# Editing an antibody Fv against Connector enhancer of kinase suppressor of ras 3-like

Target, camelid Connector enhancer of kinase suppressor of ras 3-like: MAQSFRLFQGDPTVTSSPTEVRAWIEELDYSFLVYGEKFERAEINGEKLHDITRQKLNELGIIRTDHQDIILKAVANIYKKNKVEQQAMQREDQCVRISK

Starting Fv, numbered sequentially along each chain: VH: DVQLQESGPSLVKPSQTLSLTCSVTGDSIFNLRISWIRKFPGNRLEYMGYVNFLDKTGYNPSLKSRISITRDTSKNQYYLDLNSVTTEDTATYYCANFFGVYWGQGTLVTVSA VL: DIVLTQSPATLSVTPGNSVSLSCRASQSVGDYLHWYQQKSHESPRLLIKYGSTLESGIPSRFSGSGSGTDFTLSINSVETEDFGMYFCQQRRSENPTFGGGTKLEIK

Backbone model:
């Protein structure tokens, strides 16, 4: 059971399943439980989540503008996280090359 | 991945405030919702409350008058304050993400005169 | 608050045998029922989410069933590393609650 705690992904990736996306949306706020089921039923995977728009949220029945803003901000944070990780990996690689 | 670690005093006197820190490291901190859970002697688990990435909180009604959960995003630290403790607050305290996949190791806090 | 009643409180089993643990909710929680294992001196470990979805990395001998108010965690052919406490948790309400636990111990 070497990786049980590491198998739950935090923020979704492009390969995340609809169930993983459901868990993520529900993590954002308690009032979003009803949205988690809507996302899962619509089979919103990580790739579709990363490209999600306000229009798509409306189509899913998520019509409150304040809730849409929270979801879209959280998706944008995923992009921000990925950029920071890419920069950190580049710095680590440069550091290793220098020390050689 | 995300790593959580609780820190704070292991002994607190009755009527004082129990203050604990959860230090969070890793790559999932932007949308993180941190919960505090405690385990009493006798193995009963109690959900205490949470704070999310928007600073929204939710507290267990039984603790609502005494509890405060806050965070400092510049330090990636999350805080539990429990006021007016009694010996019944003796427990192992955990921080965890809301879904309960990432947990700290837990810290035993004894409330004793 | 939604009360979760776990039974039995203690379950003694010889390794190799199969067991089922019960969790009953005081009102419907839909599929918002999750199962955790906690061994001595360890943090809880998530086993089953949403009633029946096995968490990645958890052995397939674990399974969950049920919805609404009646849930079951099954362990097929118990192994020695499975002994410990098992808790159900609901996340349907604003205040998540845990069941009282079932202690799985060697017979």

All structures and outcomes here were computed, and none was checked by experiment.

## Round 1: VH L54D and F98W

Per the model, VH L54D with F98W probably impaired recognition of the target severely. In CDR-H2, L54 had rested against target I70, while F98 in CDR-H3 had lain on target E27 and hydrogen-bonded to it through the backbone. The variant had no reliable pose, so the effects of the new charge and the larger ring could not be separated.

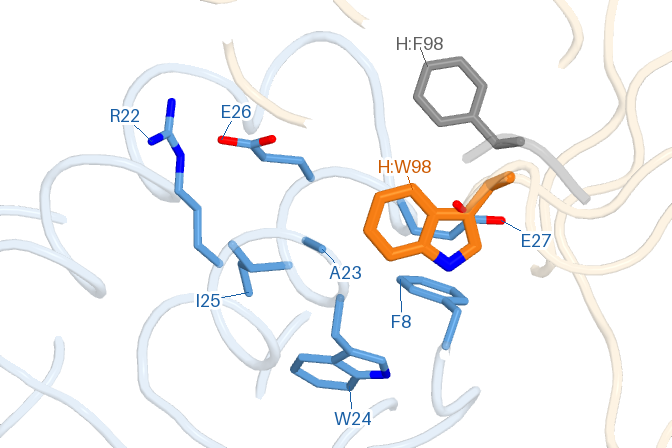
VH F98W overlaid on the earlier pose near target A23, E26 and E27, with the old side chain gray, the new one orange and target residues blue. Throughout, dashed lines are the polar contacts of just the one model drawn; the text goes by what most predictions agree on, which may be fewer bonds.

## Round 2: VL Y50L and E94H

After VL Y50L and E94H, predicted binding moved sharply downward from the running best. Y50 in CDR-L2 had covered target T19, R22 and E26 and hydrogen-bonded to E26, which a leucine side chain cannot do. E94 in CDR-L3 had lain against target Y30. No dependable complex emerged, and either edit could have been responsible.

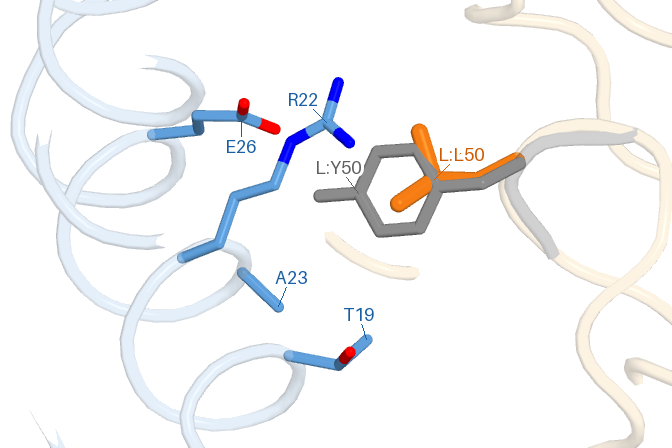
VL Y50L overlaid on the earlier pose near target T19, R22 and E26.

## Round 3: VH L54D

For VH L54D alone, the prediction was strongly unfavorable. The model again could not place the binder with confidence. A short, charged aspartate was presumably a poor replacement for leucine against the nonpolar target I70. This edit was enough to account for round 1, leaving the effect of F98W unknown.

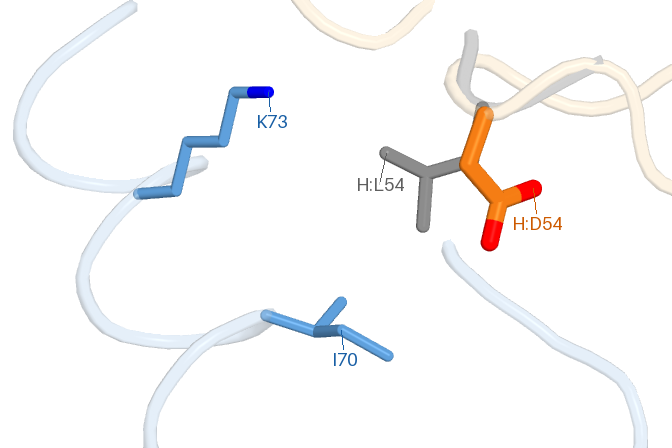
VH L54D overlaid on the earlier pose near target I70 and K73.

## Round 4: VL Y32F and S56G

VL Y32F with S56G seemed to diminish predicted affinity. Y32 in CDR-L1 had touched target R22, E26 and L33 and hydrogen-bonded to each, in the case of L33 through its backbone. Phenylalanine kept only the packing on L33. Position 56 made no lasting contact either way, so a wholly nonpolar ring among charged neighbors was the likelier problem, though it was not tested alone.

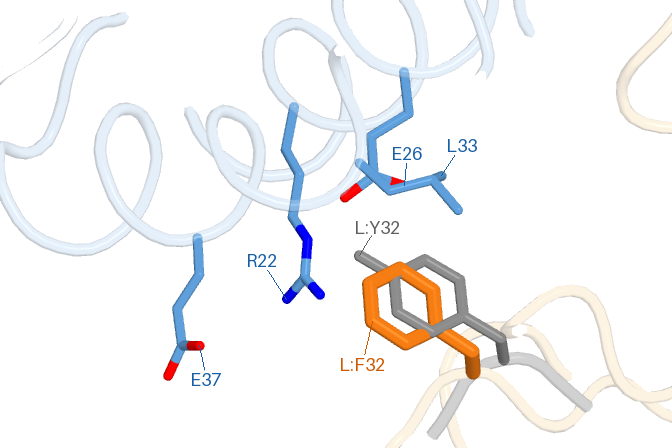
VL Y32F beside target R22, E26 and L33.

## Round 5: VL D31I and Y32K

The affinity prediction for VL D31I with Y32K was a steep decline from the running best. Isoleucine removed the charge that had let D31 form a salt bridge with target R22, and lysine replaced the neighboring ring with a flexible positive chain. That may have made CDR-L1 inhospitable to R22, but there was no trustworthy pose to confirm it.

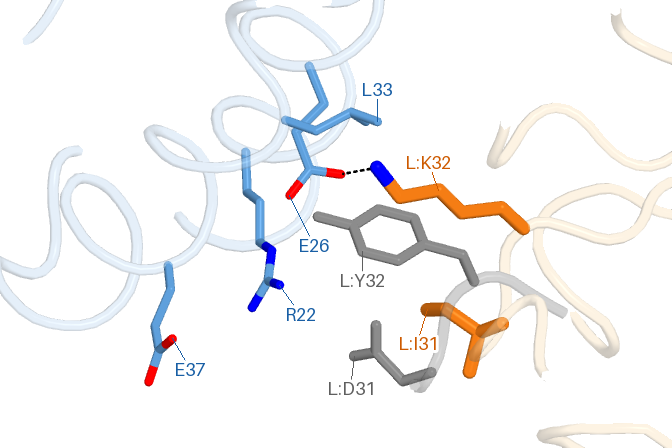
VL Y32K and D31I with target R22, E26, L33 and E37.

## Round 6: VL D31Q and E94M

Against the running best, VL D31Q with E94M was predicted to make a much poorer binder. Both edits removed acids: D31 had paired with target R22, and E94 had met target Y30 through packing and a backbone hydrogen bond. The pose became uncertain. Neutral glutamine cannot form a salt bridge, but methionine could also have contributed.

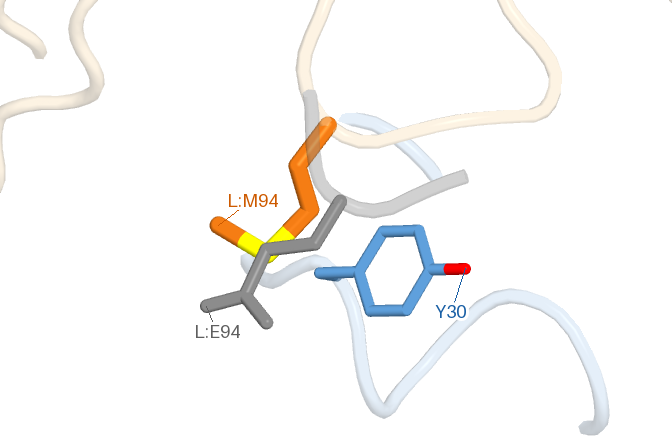
VL E94M beside target Y30.

## Round 7: VH S28D and L54R

Per the model, VH S28D with L54R probably left recognition intact, and the starting design remained the running best. Position 28 in CDR-H1 only grazed target D11 and K81, before and after. R54 lay on target I70 as leucine had. Arginine's long hydrocarbon stem could apparently supply packing that aspartate could not.

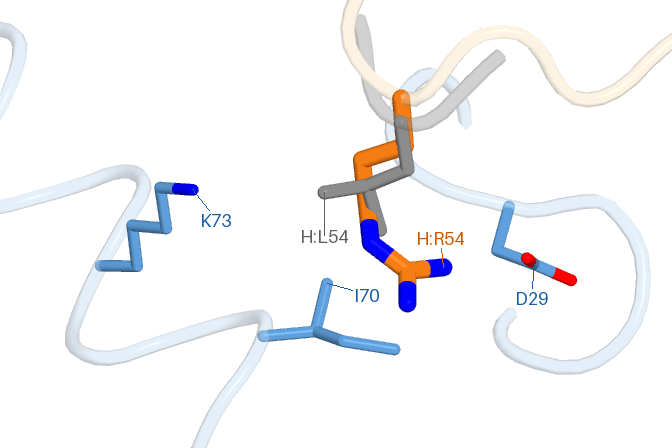
VH L54R near target D29, I70 and K73.

## Round 8: VL Y32H

With VL Y32H, modelled binding moved upward, and this variant became the running best. Histidine kept the packing on target L33 but gave up tyrosine's hydrogen bonds. The binder shifted, bringing VL K49 onto target T19 and VL Y50 onto target A23.

Phenylalanine had lost the same bonds in round 4, so their loss did not explain the ranking. A smaller, still polar ring may have suited the charged surroundings and allowed a better seating.

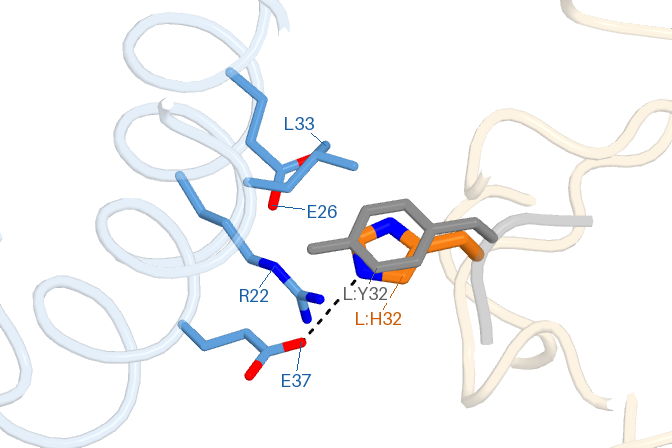
VL Y32H beside target R22, E26, L33 and E37.

## Round 9: VL D31T and E94P

On the Y32H background, VL D31T with E94P was computed to be unfavorable. Threonine removed a negative charge close to target E37 and E40, but reduced the salt bridge with target R22 to a hydrogen bond. Proline, which has no backbone NH, hardly reached target Y30. The pose shifted and VL T53 left target T19. These losses apparently outweighed any relief from repulsion.

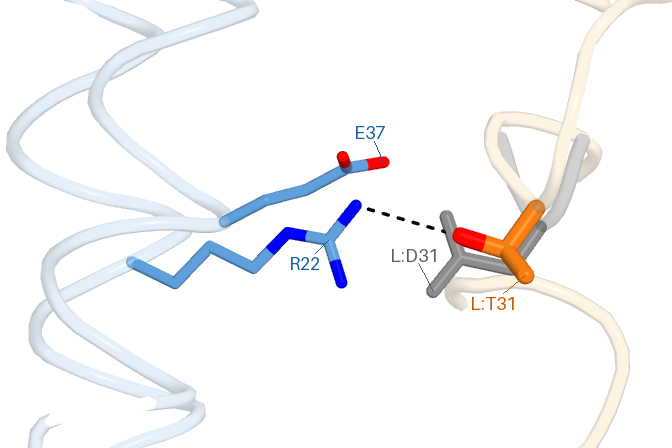
VL D31T near target R22 and E37.

## Round 10: VH F53L and Y102R

VH F53L with Y102R appeared to lower modelled affinity. F53 in CDR-H2 had lain across target L28 and A74, whereas leucine touched I70 instead. At the end of CDR-H3, arginine lost Y102's contact with target Q9. As the binder moved, VH N31 lost its hold on target A74 and N77, and fresh contacts with target Y30 and Q9 evidently did not compensate.

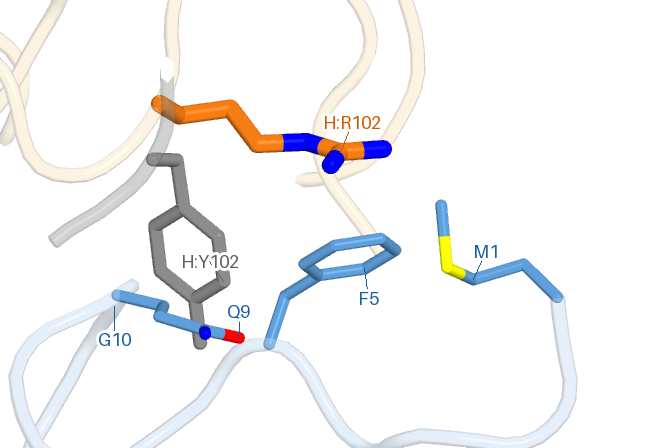
VH Y102R near target F5, Q9 and G10.

## Round 11: VH K56N and VL R92V

Predicted affinity with VH K56N and VL R92V showed no real departure from the running best, and the pair was not kept. The salt bridge from K56 in CDR-H2 to target D29 gave way to hydrogen bonds from N56 and VH N52. In CDR-L3, V92 lacked R92's backbone hydrogen bond to target Y30. Neutral polar partners seemed adequate for D29 in the shifted pose.

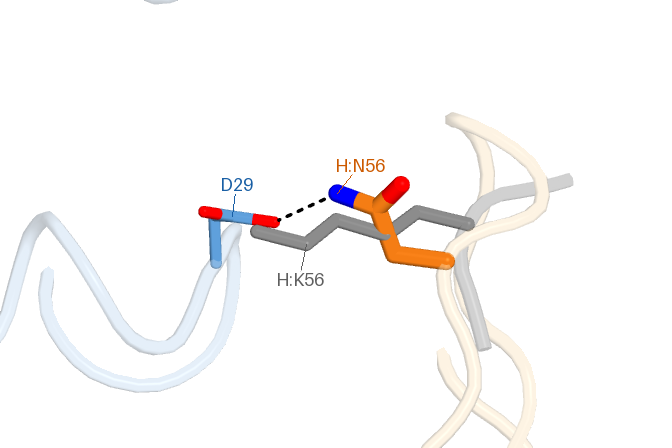
VH K56N beside target D29.

## Round 12: VH N31K

VH N31K was predicted to leave binding about unchanged and was not carried forward. N31 in CDR-H1 had hydrogen-bonded to target D11, N77 and the backbone of A74, while lysine found no steady partner. The pose shifted and VH R33 gained a salt bridge with target E27, which may have offset the loss.

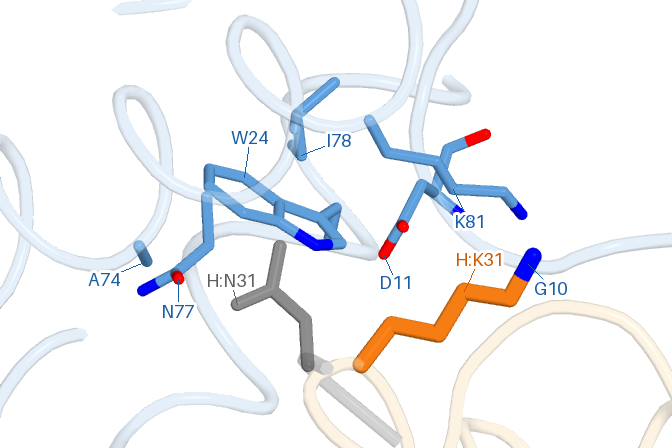
VH N31K near target D11, A74 and N77.

## Round 13: VH F30G and F98R

Per the model, VH F30G with F98R probably preserved recognition, so the running best stood. Glycine gave up the packing of F30, in CDR-H1, against target N77, K80 and K81. R98 rested on target E27 as phenylalanine had, without forming a salt bridge. The contacts of F30 thus looked dispensable, unless R98 masked their loss.

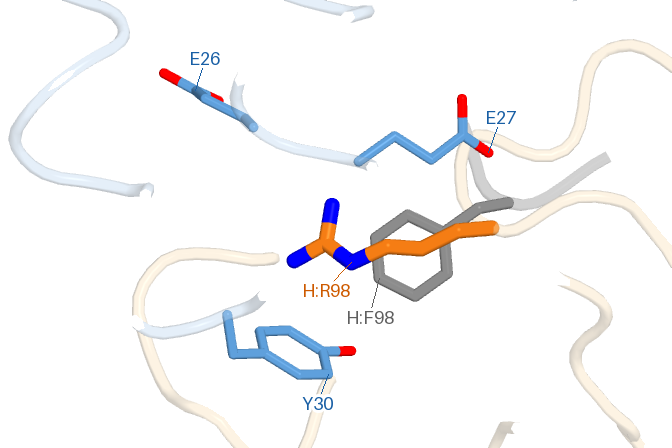
VH F98R near target E26, E27 and Y30.

## Round 14: VH F53E

After VH F53E, computed binding moved downward from the running best. The ring had covered target L28 and A74, but glutamate only brushed L28. The binder shifted, and VH F30 and N31 lost contacts along the target helix bearing A74 and N77. Together with round 10, this suggested that an aromatic ring on this nonpolar patch helped hold CDR-H1 in place.

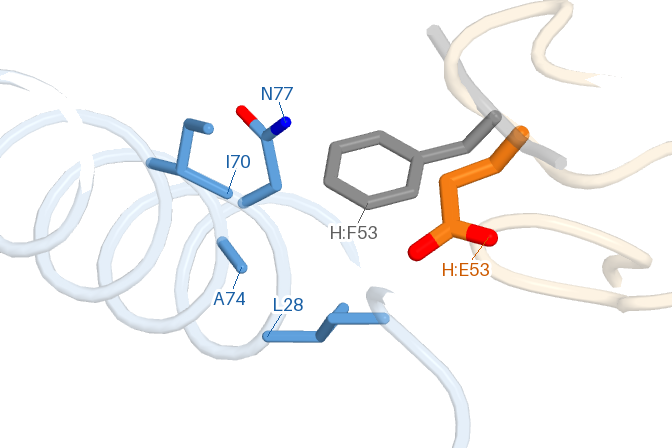
VH F53E near target L28, I70 and A74.

## Round 15: VH R33T and K56R

VH R33T with K56R had essentially no predicted effect and was not kept. At position 33 in CDR-H1, threonine retained a hydrogen bond to the backbone of target E27, though it lost the packing there. R56 reproduced lysine's packing and salt bridge with target D29. The polar links survived a shift in pose, which probably explained the tolerance.

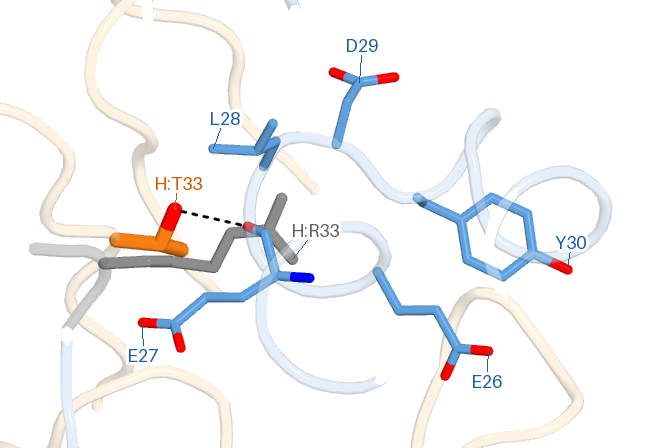
VH R33T near target E26, E27 and L28.

## Round 16: VL D31W and Y50Q

VL D31W with Y50Q seemed to diminish computed affinity greatly. Tryptophan removed the acid facing target R22, and glutamine removed a ring that had spread over target T19, R22, A23 and E26. No credible pose was found. Both positions had featured in earlier declines, but neither had been edited alone.

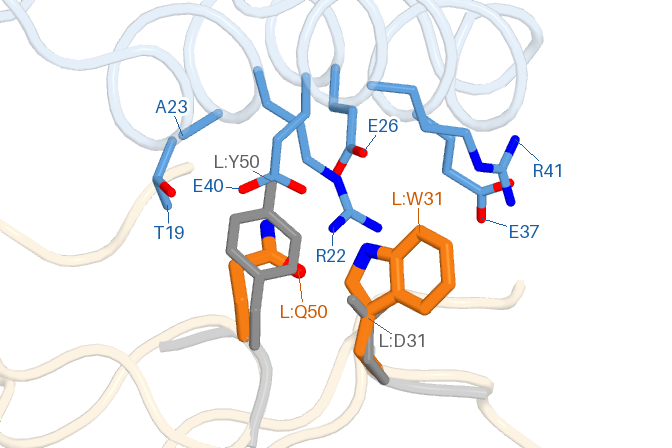
VL Y50Q and D31W overlaid on the earlier pose near target T19, R22, E26 and E37.

## Round 17: VH N31W and L32R

The affinity prediction for VH N31W with L32R was an improvement, and the pair joined VL Y32H in the running best. W31 traded asparagine's hydrogen bonds for packing along target K73, A74 and N77. L32 had made no stable contact, but R32 reached target F8 and formed a salt bridge with D11, despite lying near target K81.

In the shifted pose, VH F53 also met target I70. A broad ring on the helix and a positive partner for D11 plausibly both helped, though their shares were unresolved.

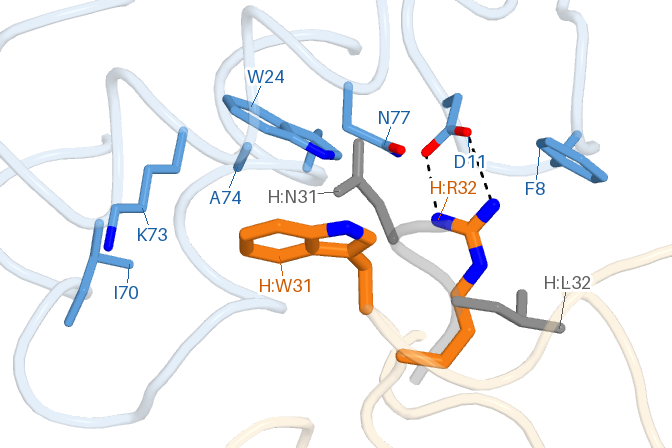
VH N31W and L32R near target F8, D11, K73, A74 and N77.

## Round 18: VH F98Y and F99L

Against the running best, VH F98Y with F99L was predicted to give a better binder, and both edits were kept. F98 had touched only target E27, whereas Y98 also covered A23 and E26 and hydrogen-bonded to E26. L99 preserved phenylalanine's contact with target A23.

VH R32 gained a salt bridge with target E27 and a hydrogen bond to the backbone of G10, and no longer sat close to K81. Tyrosine's hydroxyl was an appealing explanation, but leucine's smaller size may also have let the loops settle.

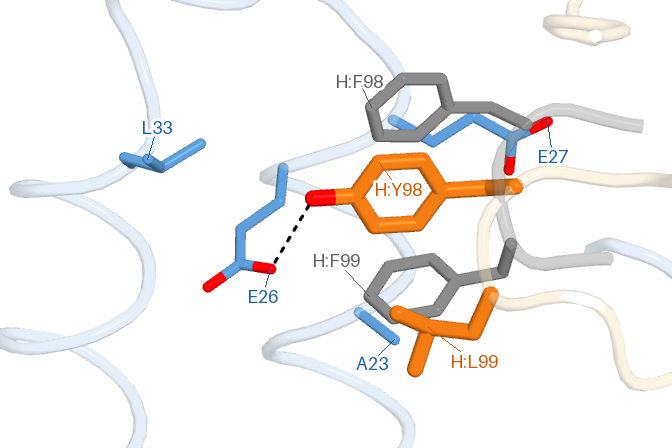
VH F98Y and F99L beside target A23, E26 and E27.

## The resulting design

The best design overall carried VL Y32H and VH N31W, L32R, F98Y and F99L. It had a confidently modelled interface and was predicted to bind far better than the starting Fv.

Final Fv: VH: DVQLQESGPSLVKPSQTLSLTCSVTGDSIFWRRISWIRKFPGNRLEYMGYVNFLDKTGYNPSLKSRISITRDTSKNQYYLDLNSVTTEDTATYYCANYLGVYWGQGTLVTVSA VL: DIVLTQSPATLSVTPGNSVSLSCRASQSVGDHLHWYQQKSHESPRLLIKYGSTLESGIPSRFSGSGSGTDFTLSINSVETEDFGMYFCQQRRSENPTFGGGTKLEIK

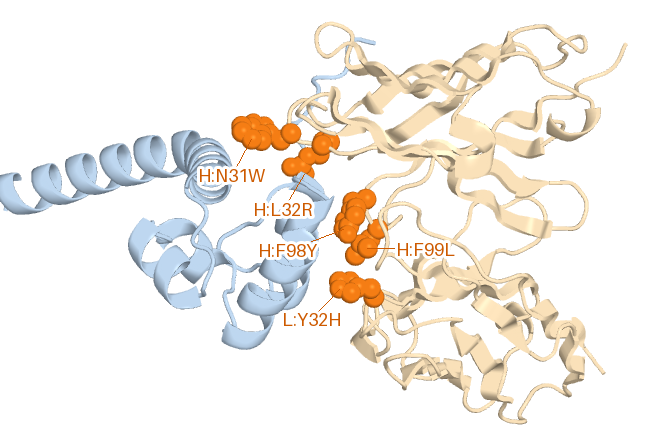
The final complex, with the target pale blue, the binder pale orange and side chains that differ from the start as orange spheres.

## What this target wants from a binder

The predictions favored covering the target helix from T19 to E27 with side chains that could both pack and hydrogen-bond. Tyrosines at VL 50 and VH 98 did this around target E26. Target R22 was best served by aspartate at VL 31 beside a small polar ring at VL 32, where histidine hydrogen-bonded to target R22 and E37 in the final model.

Elsewhere, the predictions favored tryptophan at VH 31 along target K73, A74 and N77, arginine at VH 32 for target D11 and E27, and phenylalanine at VH 53 over target L28 and I70. VH 54 accepted a side chain with enough hydrocarbon to pack, and VH 30, 33 and 56 appeared tolerant of the changes tried.

The clearest things to avoid were glutamate at VH 53 and aspartate at VH 54, each of which lowered predicted binding on its own. Every variant that replaced VL D31, Y50 or E94 also fared worse in the model, although those edits always came in pairs.